The target is a DUF86 domain-containing protein from Methanoregula sp.

Target sequence: MSGRNTLELIHGILTEITKVSRLIEGYQYEDFYRDEQTYTMVTGCIRNLDTMARQMPTIIQVKYALLPWKELAALEEEVAHADTVTRPGVIWRICTETLPRIQPLVENLIEELEK

Starting nanobody, numbered sequentially along the chain: QVQLVESGGGSVQAGGSLRLSCAASGSISSIFLMAWFRQAPGKGREGVAVIFKGKPIYDAVKGRFTISQDNAKNTLYLQMNSLKPEDTAMYYCAATTRSSLSGGVDDAADYDYWGQGTQVTVSS

Computed backbone of the complex, before any changes:
Amino acid sequence: MSGRNTLELIHGILTEITKVSRLIEGYQYEDFYRDEQTYTMVTGCIRNLDTMARQMPTIIQVKYALLPWKELAALEEEVAHADTVTRPGVIWRICTETLPRIQPLVENLIEELEK
Amino acid sequence: QVQLVESGGGSVQAGGSLRLSCAASGSISSIFLMAWFRQAPGKGREGVAVIFKGKPIYDAVKGRFTISQDNAKNTLYLQMNSLKPEDTAMYYCAATTRSSLSGGVDDAADYDYWGQGTQVTVSS
Repeated sequence: MSGRNTLELIHGILTEITKVSRLIEGYQYEDFYRDEQTYTMVTGCIRNLDTMARQMPTIIQVKYALLPWKELAALEEEVAHADTVTRPGVIWRICTETLPRIQPLVENLIEELEK
Repeated sequence: QVQLVESGGGSVQAGGSLRLSCAASGSISSIFLMAWFRQAPGKGREGVAVIFKGKPIYDAVKGRFTISQDNAKNTLYLQMNSLKPEDTAMYYCAATTRSSLSGGVDDAADYDYWGQGTQVTVSS
């Protein structure tokens, strides 16, 4: 969604992170790997995260540098460069390591901006 | 082919609670997503809560509403707590059988099956 204001983009980022957390709740890697529908949904969320991070204005990225904007903006490239055998593992690591680390940072930023 | 029938709407004072029900019938095993949407006067249909394989995956109202389902009864629920006048709307149960979505899980355009709606009115 181009033209969204900064707060809307940040809320959108949290929304996508939350969707991923819910989609994989209770899963082990094998459950994720075998669930084509969940895999497709998660891949879409990752694409959306990449898009919204790249739409974030540079001045905001500098102001709130504790968030890893470049890491978020590189997610789709990371997935795309993985081969077919390794790609599910790359996506799983994003879901279970990267996004959970980022989530509290996004939540804190939203709280600061909504004062 | 999926049929959806909502119930449980009504009038309530602010701060009150309601539980909406949606009975699903027909080709239920083909359902990919189920959701509650609402439409306030003069507005479009807004996604409220979405459930995927028994897991709530979207919530527009910061935990005041809880989506759940009872697979034995093929029924979707929306527990609505701490109701506010701005929650006044026609509430719709929706389902899609498509796993390839053009928008987000909260986008009405991706849902092919809809109930008739049930009115929720919250007075101050």

All structures and binding outcomes here are computed predictions, and none has been tested by experiment.

Q: Is the G104A mutant predicted to bind more strongly than the starting design?

A: Yes, more strongly. The binder's Gly104, in CDR3, only grazes target Lys19, and Ala104 brushes both Lys19 and Asn48. Next door, binder Gly103 gains a backbone hydrogen bond to Lys19. Alanine is less flexible than glycine, so it may steady the loop. This mutant becomes the current lead.

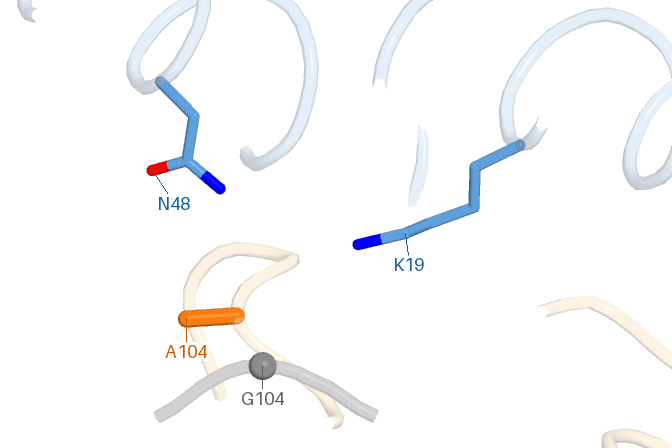
G104A beside target Lys19 and Asn48, with the old side chain in gray, the new one in orange and target residues in blue. These views use one predicted model apiece and draw its polar contacts as dashes; the discussion ignores those that don't recur across predictions.

Q: If only predicted gains in binding are worth keeping, does F52L qualify?

A: It doesn't; predicted binding drops sharply. In CDR2, the binder's Phe52 rests against Leu23, Gln37, Thr38 and Met41, all in target helices. With leucine, the nanobody cannot be placed reliably. The smaller, branched side chain probably cannot cover this patch as the flat ring does.

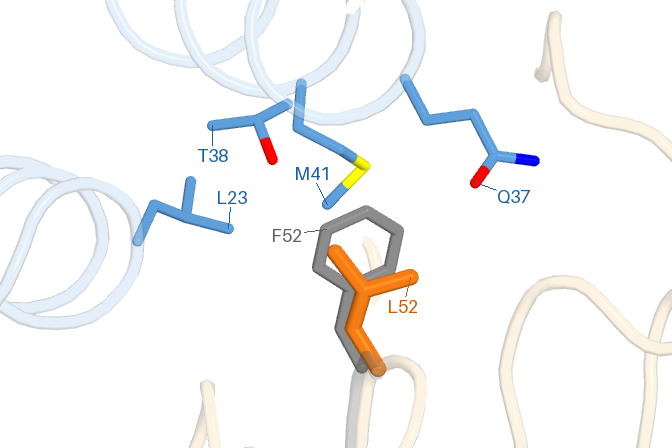
F52L laid onto the earlier design's pose, with target Leu23, Gln37, Thr38 and Met41.

Q: Were the binder to carry S99R/A104G/A109E, how would it fare against the current lead?

A: Likely far worse, with no dependable binding position predicted. In the lead's CDR3, Ser99 skims target Thr40, Ala104 lightly meets Lys19 and Asn48, and Ala109 makes no lasting contact. The mutant adds two charges and undoes the helpful alanine at 104, but their effects cannot be separated.

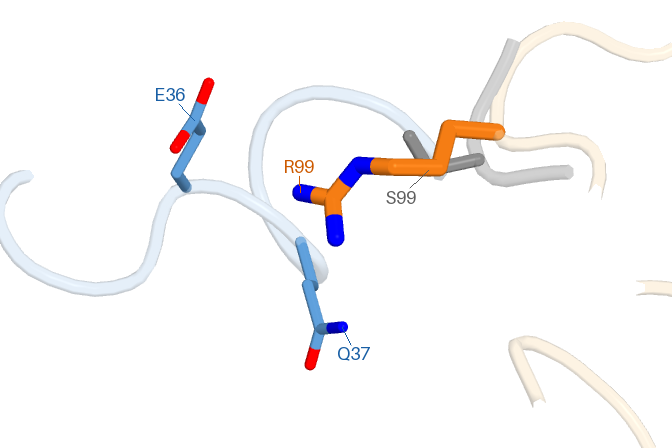
S99R with target Glu36 and Gln37.

Q: Is F32A/F52Y/I57R a stronger predicted binder than the current lead?

A: No, much weaker, and its placement is uncertain. In the lead, CDR1's Phe32 lies against target Gln37 and Met41, Phe52 covers its four-residue patch, and CDR2's Ile57 leans on target Leu23. Removing a ring, adding a hydroxyl and introducing a charge could each disturb this largely nonpolar packing.

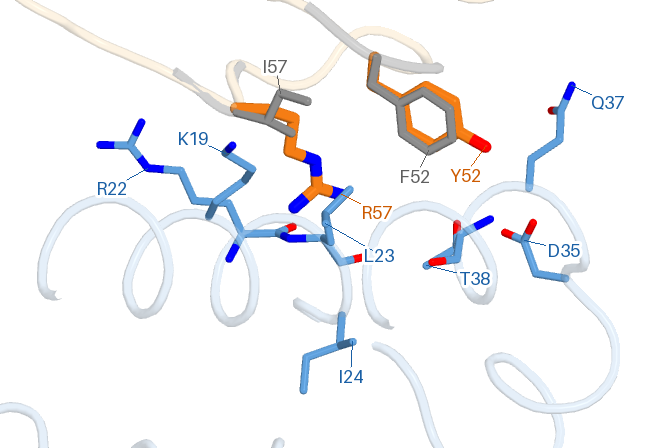
F52Y and I57R laid onto the earlier design's pose, with target residues including Arg22, Leu23, Gln37 and Thr38.

Q: Does F32L/P56T earn a place by improving predicted binding?

A: It doesn't; predicted binding goes down. Leu32 keeps the phenylalanine's contact with target Gln37 but loses Met41, while Thr56 in CDR2, like the proline, only grazes Arg22. Binder Asp59 and Asp106 gain salt bridges to target Arg22 and Lys19, and binder Lys55 gains a hydrogen bond to the Glu25 backbone. These gains evidently do not offset whatever is lost.

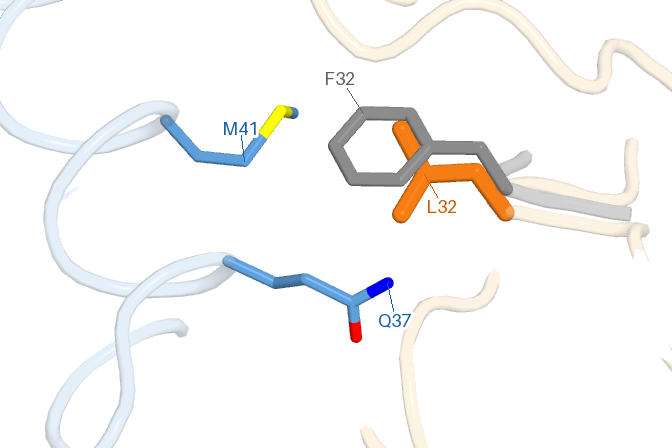
F32L with target Gln37 and Met41.

Q: How would a binder carrying G103D/V105I compare with the current lead?

A: It would likely be worse. Gly103's backbone hydrogen bond to target Lys19 disappears, and Asp103 merely brushes Asn48. Val105 touches both Lys19 and Met41, whereas Ile105 keeps only Lys19. The larger side chains may shift CDR3, though neither can be blamed alone.

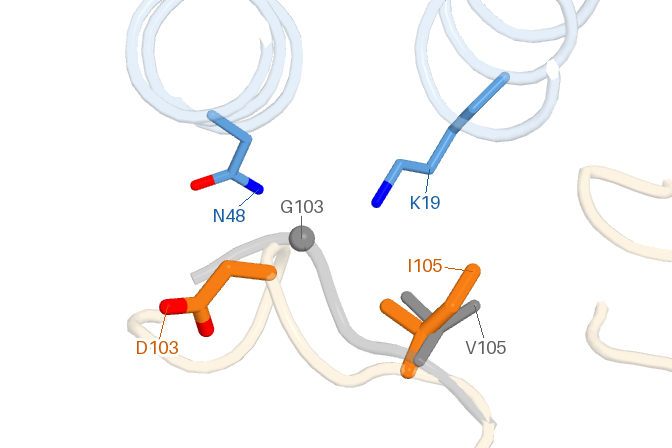
G103D and V105I with target Lys19 and Asn48, the old binder laid onto the new pose.

Q: Is S102L/G103S/A109S predicted to bind more tightly than the current lead?

A: No, more weakly. The binder's Ser102 makes a backbone hydrogen bond to target Asn48, but Leu102 only skims Met41. Ser103 takes over the backbone bond to Asn48, giving up the one Gly103 makes to Lys19. Position 109 stays out of steady contact. The change of partners suggests that the loop has slipped.

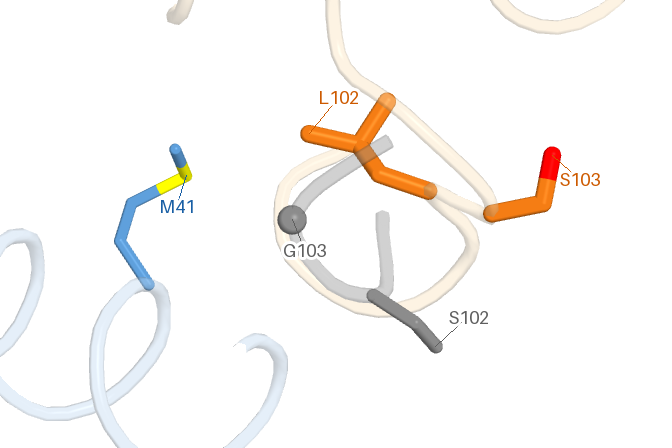
G103S and S102L with target Met41, the old binder laid onto the new pose.

Q: With room only for mutants expected to bind better, does I57V/G103S make the cut?

A: It doesn't; predicted binding falls steeply, and no trustworthy complex emerges. In the lead, Ile57 contacts target Leu23 and the Gly103 backbone bonds to Lys19. The shorter valine might weaken the Leu23 contact, but the two mutations are not tested apart.

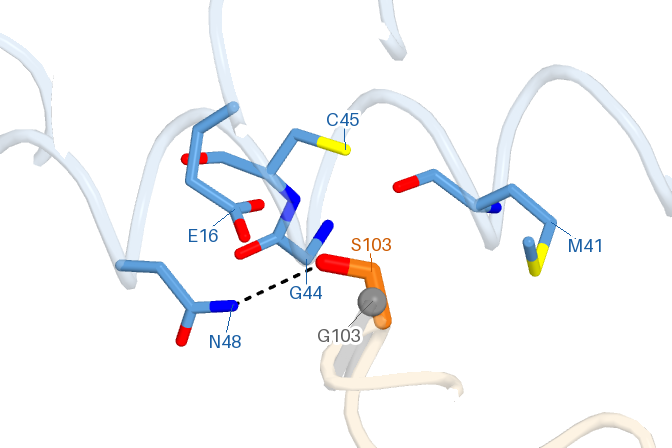
G103S with target Glu16, Met41, Gly44, Cys45 and Asn48.

Q: Were the binder to carry P56T alone, how would it do?

A: Likely on par with the current lead, which stays. Either residue makes only glancing contact with target Arg22. The Lys55 bond to the Glu25 backbone and the Asp59 salt bridge to Arg22 appear again, while Gly103 loses its bond to Lys19. This suggests that the earlier F32L/P56T setback involves Leu32, at least in that combination.

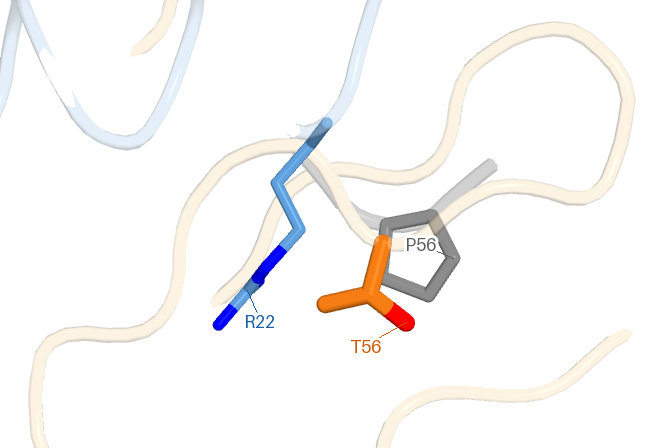
P56T with target Arg22.

Q: Is F32Y/K53P/P56S a stronger binder than the current lead in the prediction?

A: No, far weaker, with no reliable docking. Besides altering Phe32 at target Gln37 and Met41, and Pro56 near Arg22, it removes the salt bridge from CDR2's Lys53 to Asp35 in a target loop. Proline cannot replace that charge, and moving a proline within CDR2 may also reshape the backbone.

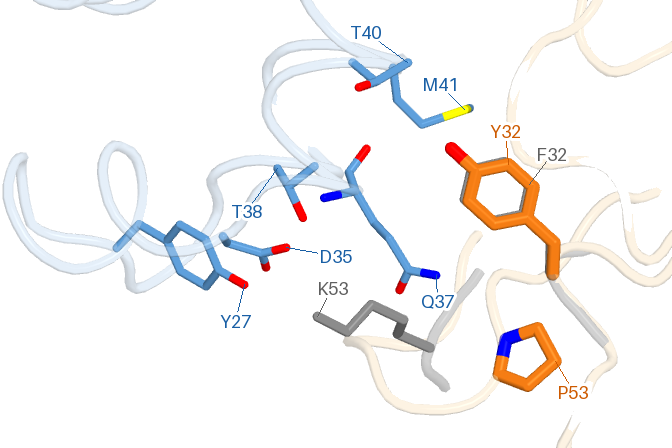
F32Y and K53P laid onto the earlier design's pose, with target residues including Asp35, Gln37 and Met41.

Q: Does F32N/K55N/P56D qualify as a predicted improvement?

A: It doesn't; predicted binding is much lower and the binder's position unresolved. Polar asparagine replaces the ring against target Gln37 and Met41. A second asparagine replaces Lys55 and may be too short to make its hydrogen bond to the target's Leu23 backbone. Asp56 adds a charge where proline skims Arg22. Any of these could contribute.

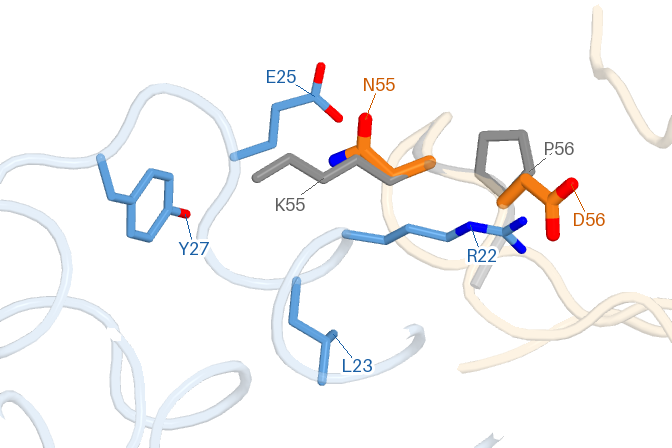
K55N and P56D laid onto the earlier design's pose, with target Arg22, Leu23, Glu25 and Tyr27.

Q: How would F32L/L33M/G103S fare relative to the current lead?

A: Likely better, so it becomes the current lead. Ser103 keeps the backbone bond to target Lys19, nestles against Gly44 and Cys45, and hydrogen-bonds to Asn48 and the Gly44 backbone. A small polar side chain plausibly suits the space that Gly44 leaves on the helix. Binder Lys53 also gains packing and a hydrogen bond with Gln37. Leu32 retains only Gln37, and Met33 loses the faint touch of Leu33 on Met41. Both F32L and G103S appear in losing mutants too, so the benefit seems to depend on the combination.

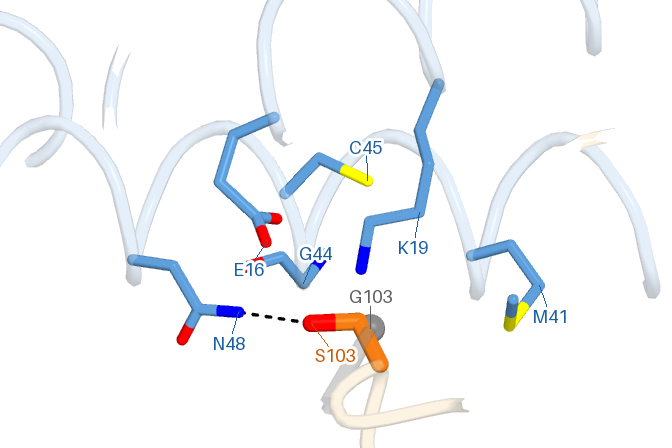
G103S with target residues including Lys19, Gly44, Cys45 and Asn48.

Q: Is L32K/D59Q predicted to bind more strongly than the current lead?

A: No, about equally, and the lead is kept. Lys32 only brushes target Gln37, where leucine sits snugly, and Gln59 grazes Arg22 just as aspartate does. Binder Pro56 gains a backbone hydrogen bond to Arg22, but Lys53 loses its hold on Gln37 and Ser103 its bond to Gly44. Those contacts seem dispensable here.

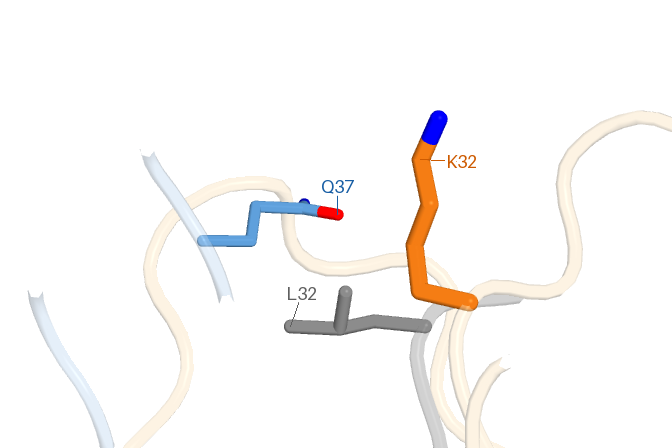
L32K with target Gln37.

Q: If the budget covers only predicted improvements, does L101Y/D110E qualify?

A: It qualifies; predicted binding goes up, making this the current lead. CDR3's Leu101 has no stable contact, whereas Tyr101 lies against target Met41 and hydrogen-bonds to the Gln37 backbone. An aromatic ring suits methionine, and the hydroxyl offers a polar anchor. Position 110 stays off the target, so tyrosine is the likelier cause, though it is not tested alone.

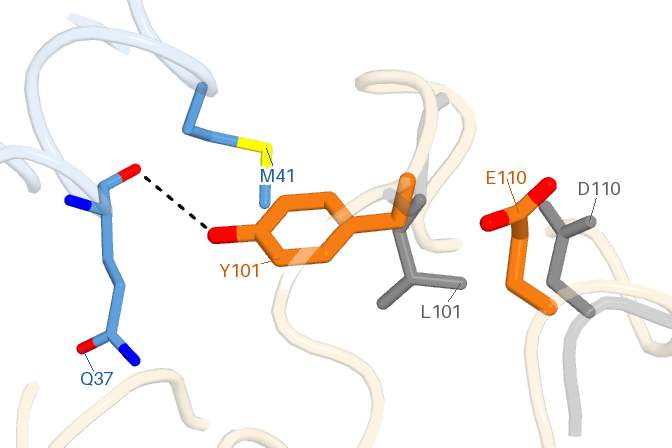
L101Y and D110E with target Gln37 and Met41.

Q: Were the binder to carry F52E/K53R, how would it compare with the current lead?

A: Likely far worse, with no credible placement on the target. Glutamate puts a charge where Phe52 covers target Leu23, Gln37, Thr38 and Met41, which is probably costly. Arginine keeps the charge of Lys53 but may not reproduce its fit with Asp35 and Gln37, and its own effect is unknown.

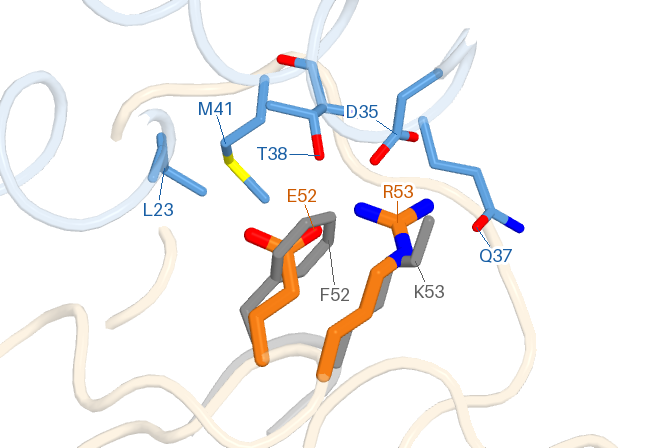
F52E and K53R laid onto the earlier design's pose, with target Leu23, Asp35, Gln37, Thr38 and Met41.

Q: Is the F52M mutant a stronger predicted binder than the current lead?

A: No, much weaker. Met52 still reaches target Leu23 and Gln37 but loses Thr38 and Met41. Binder Ile57 also loses its packing against Arg22, and Ser103 against Gly44, although Ser103 gains a hydrogen bond to Glu16. As with leucine, being hydrophobic appears insufficient without the ring's breadth.

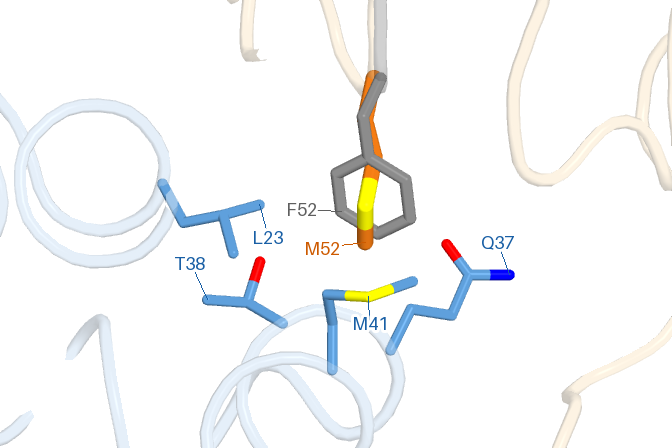
F52M with target Leu23, Gln37, Thr38 and Met41.

Q: Which design is best overall?

A: The one carrying F32L/L33M/L101Y/G103S/G104A/D110E. It is predicted to bind far better than the start, with moderate confidence in the modelled interface.

Final sequence: QVQLVESGGGSVQAGGSLRLSCAASGSISSILMMAWFRQAPGKGREGVAVIFKGKPIYDAVKGRFTISQDNAKNTLYLQMNSLKPEDTAMYYCAATTRSSYSSAVDDAAEYDYWGQGTQVTVSS

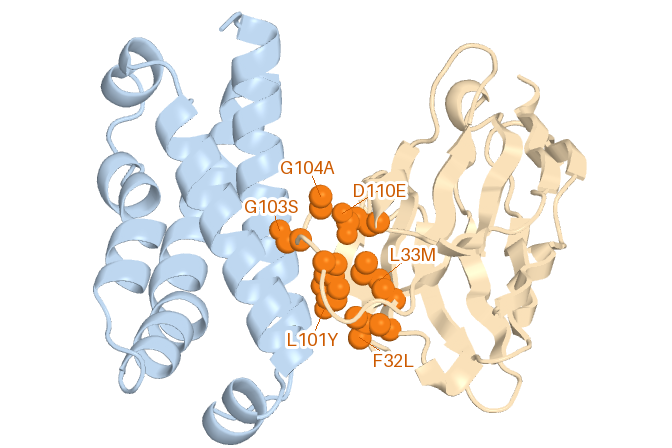
The whole final complex, with the target in pale blue, the binder in pale orange and side chains that differ from the start as orange spheres.

Q: What does this target want from a binder?

A: The predictions most clearly favor phenylalanine at binder position 52, spanning target Leu23, Gln37, Thr38 and Met41. Around it, the best design keeps Lys53 paired with Asp35, Lys55 bonded to the Leu23 and Glu25 backbones, nonpolar Ile57 against Arg22 and Leu23, and Tyr58, never varied, against Thr15.

In CDR3, they favor alanine over glycine at 104 and, in the right combination, a small polar serine at 103 that engages target Lys19, Gly44 and Asn48. Tyr101 and Val105 cover Met41. Positions 32, 56 and 59 appear more tolerant.

The predictions argue against replacing Phe52, even with another hydrophobic residue. Mutants that alter Lys53, Lys55 or Ile57, or put larger side chains at 102 or 105, also do poorly, though always alongside other mutations. Extra salt bridges alone are no sign of better predicted binding.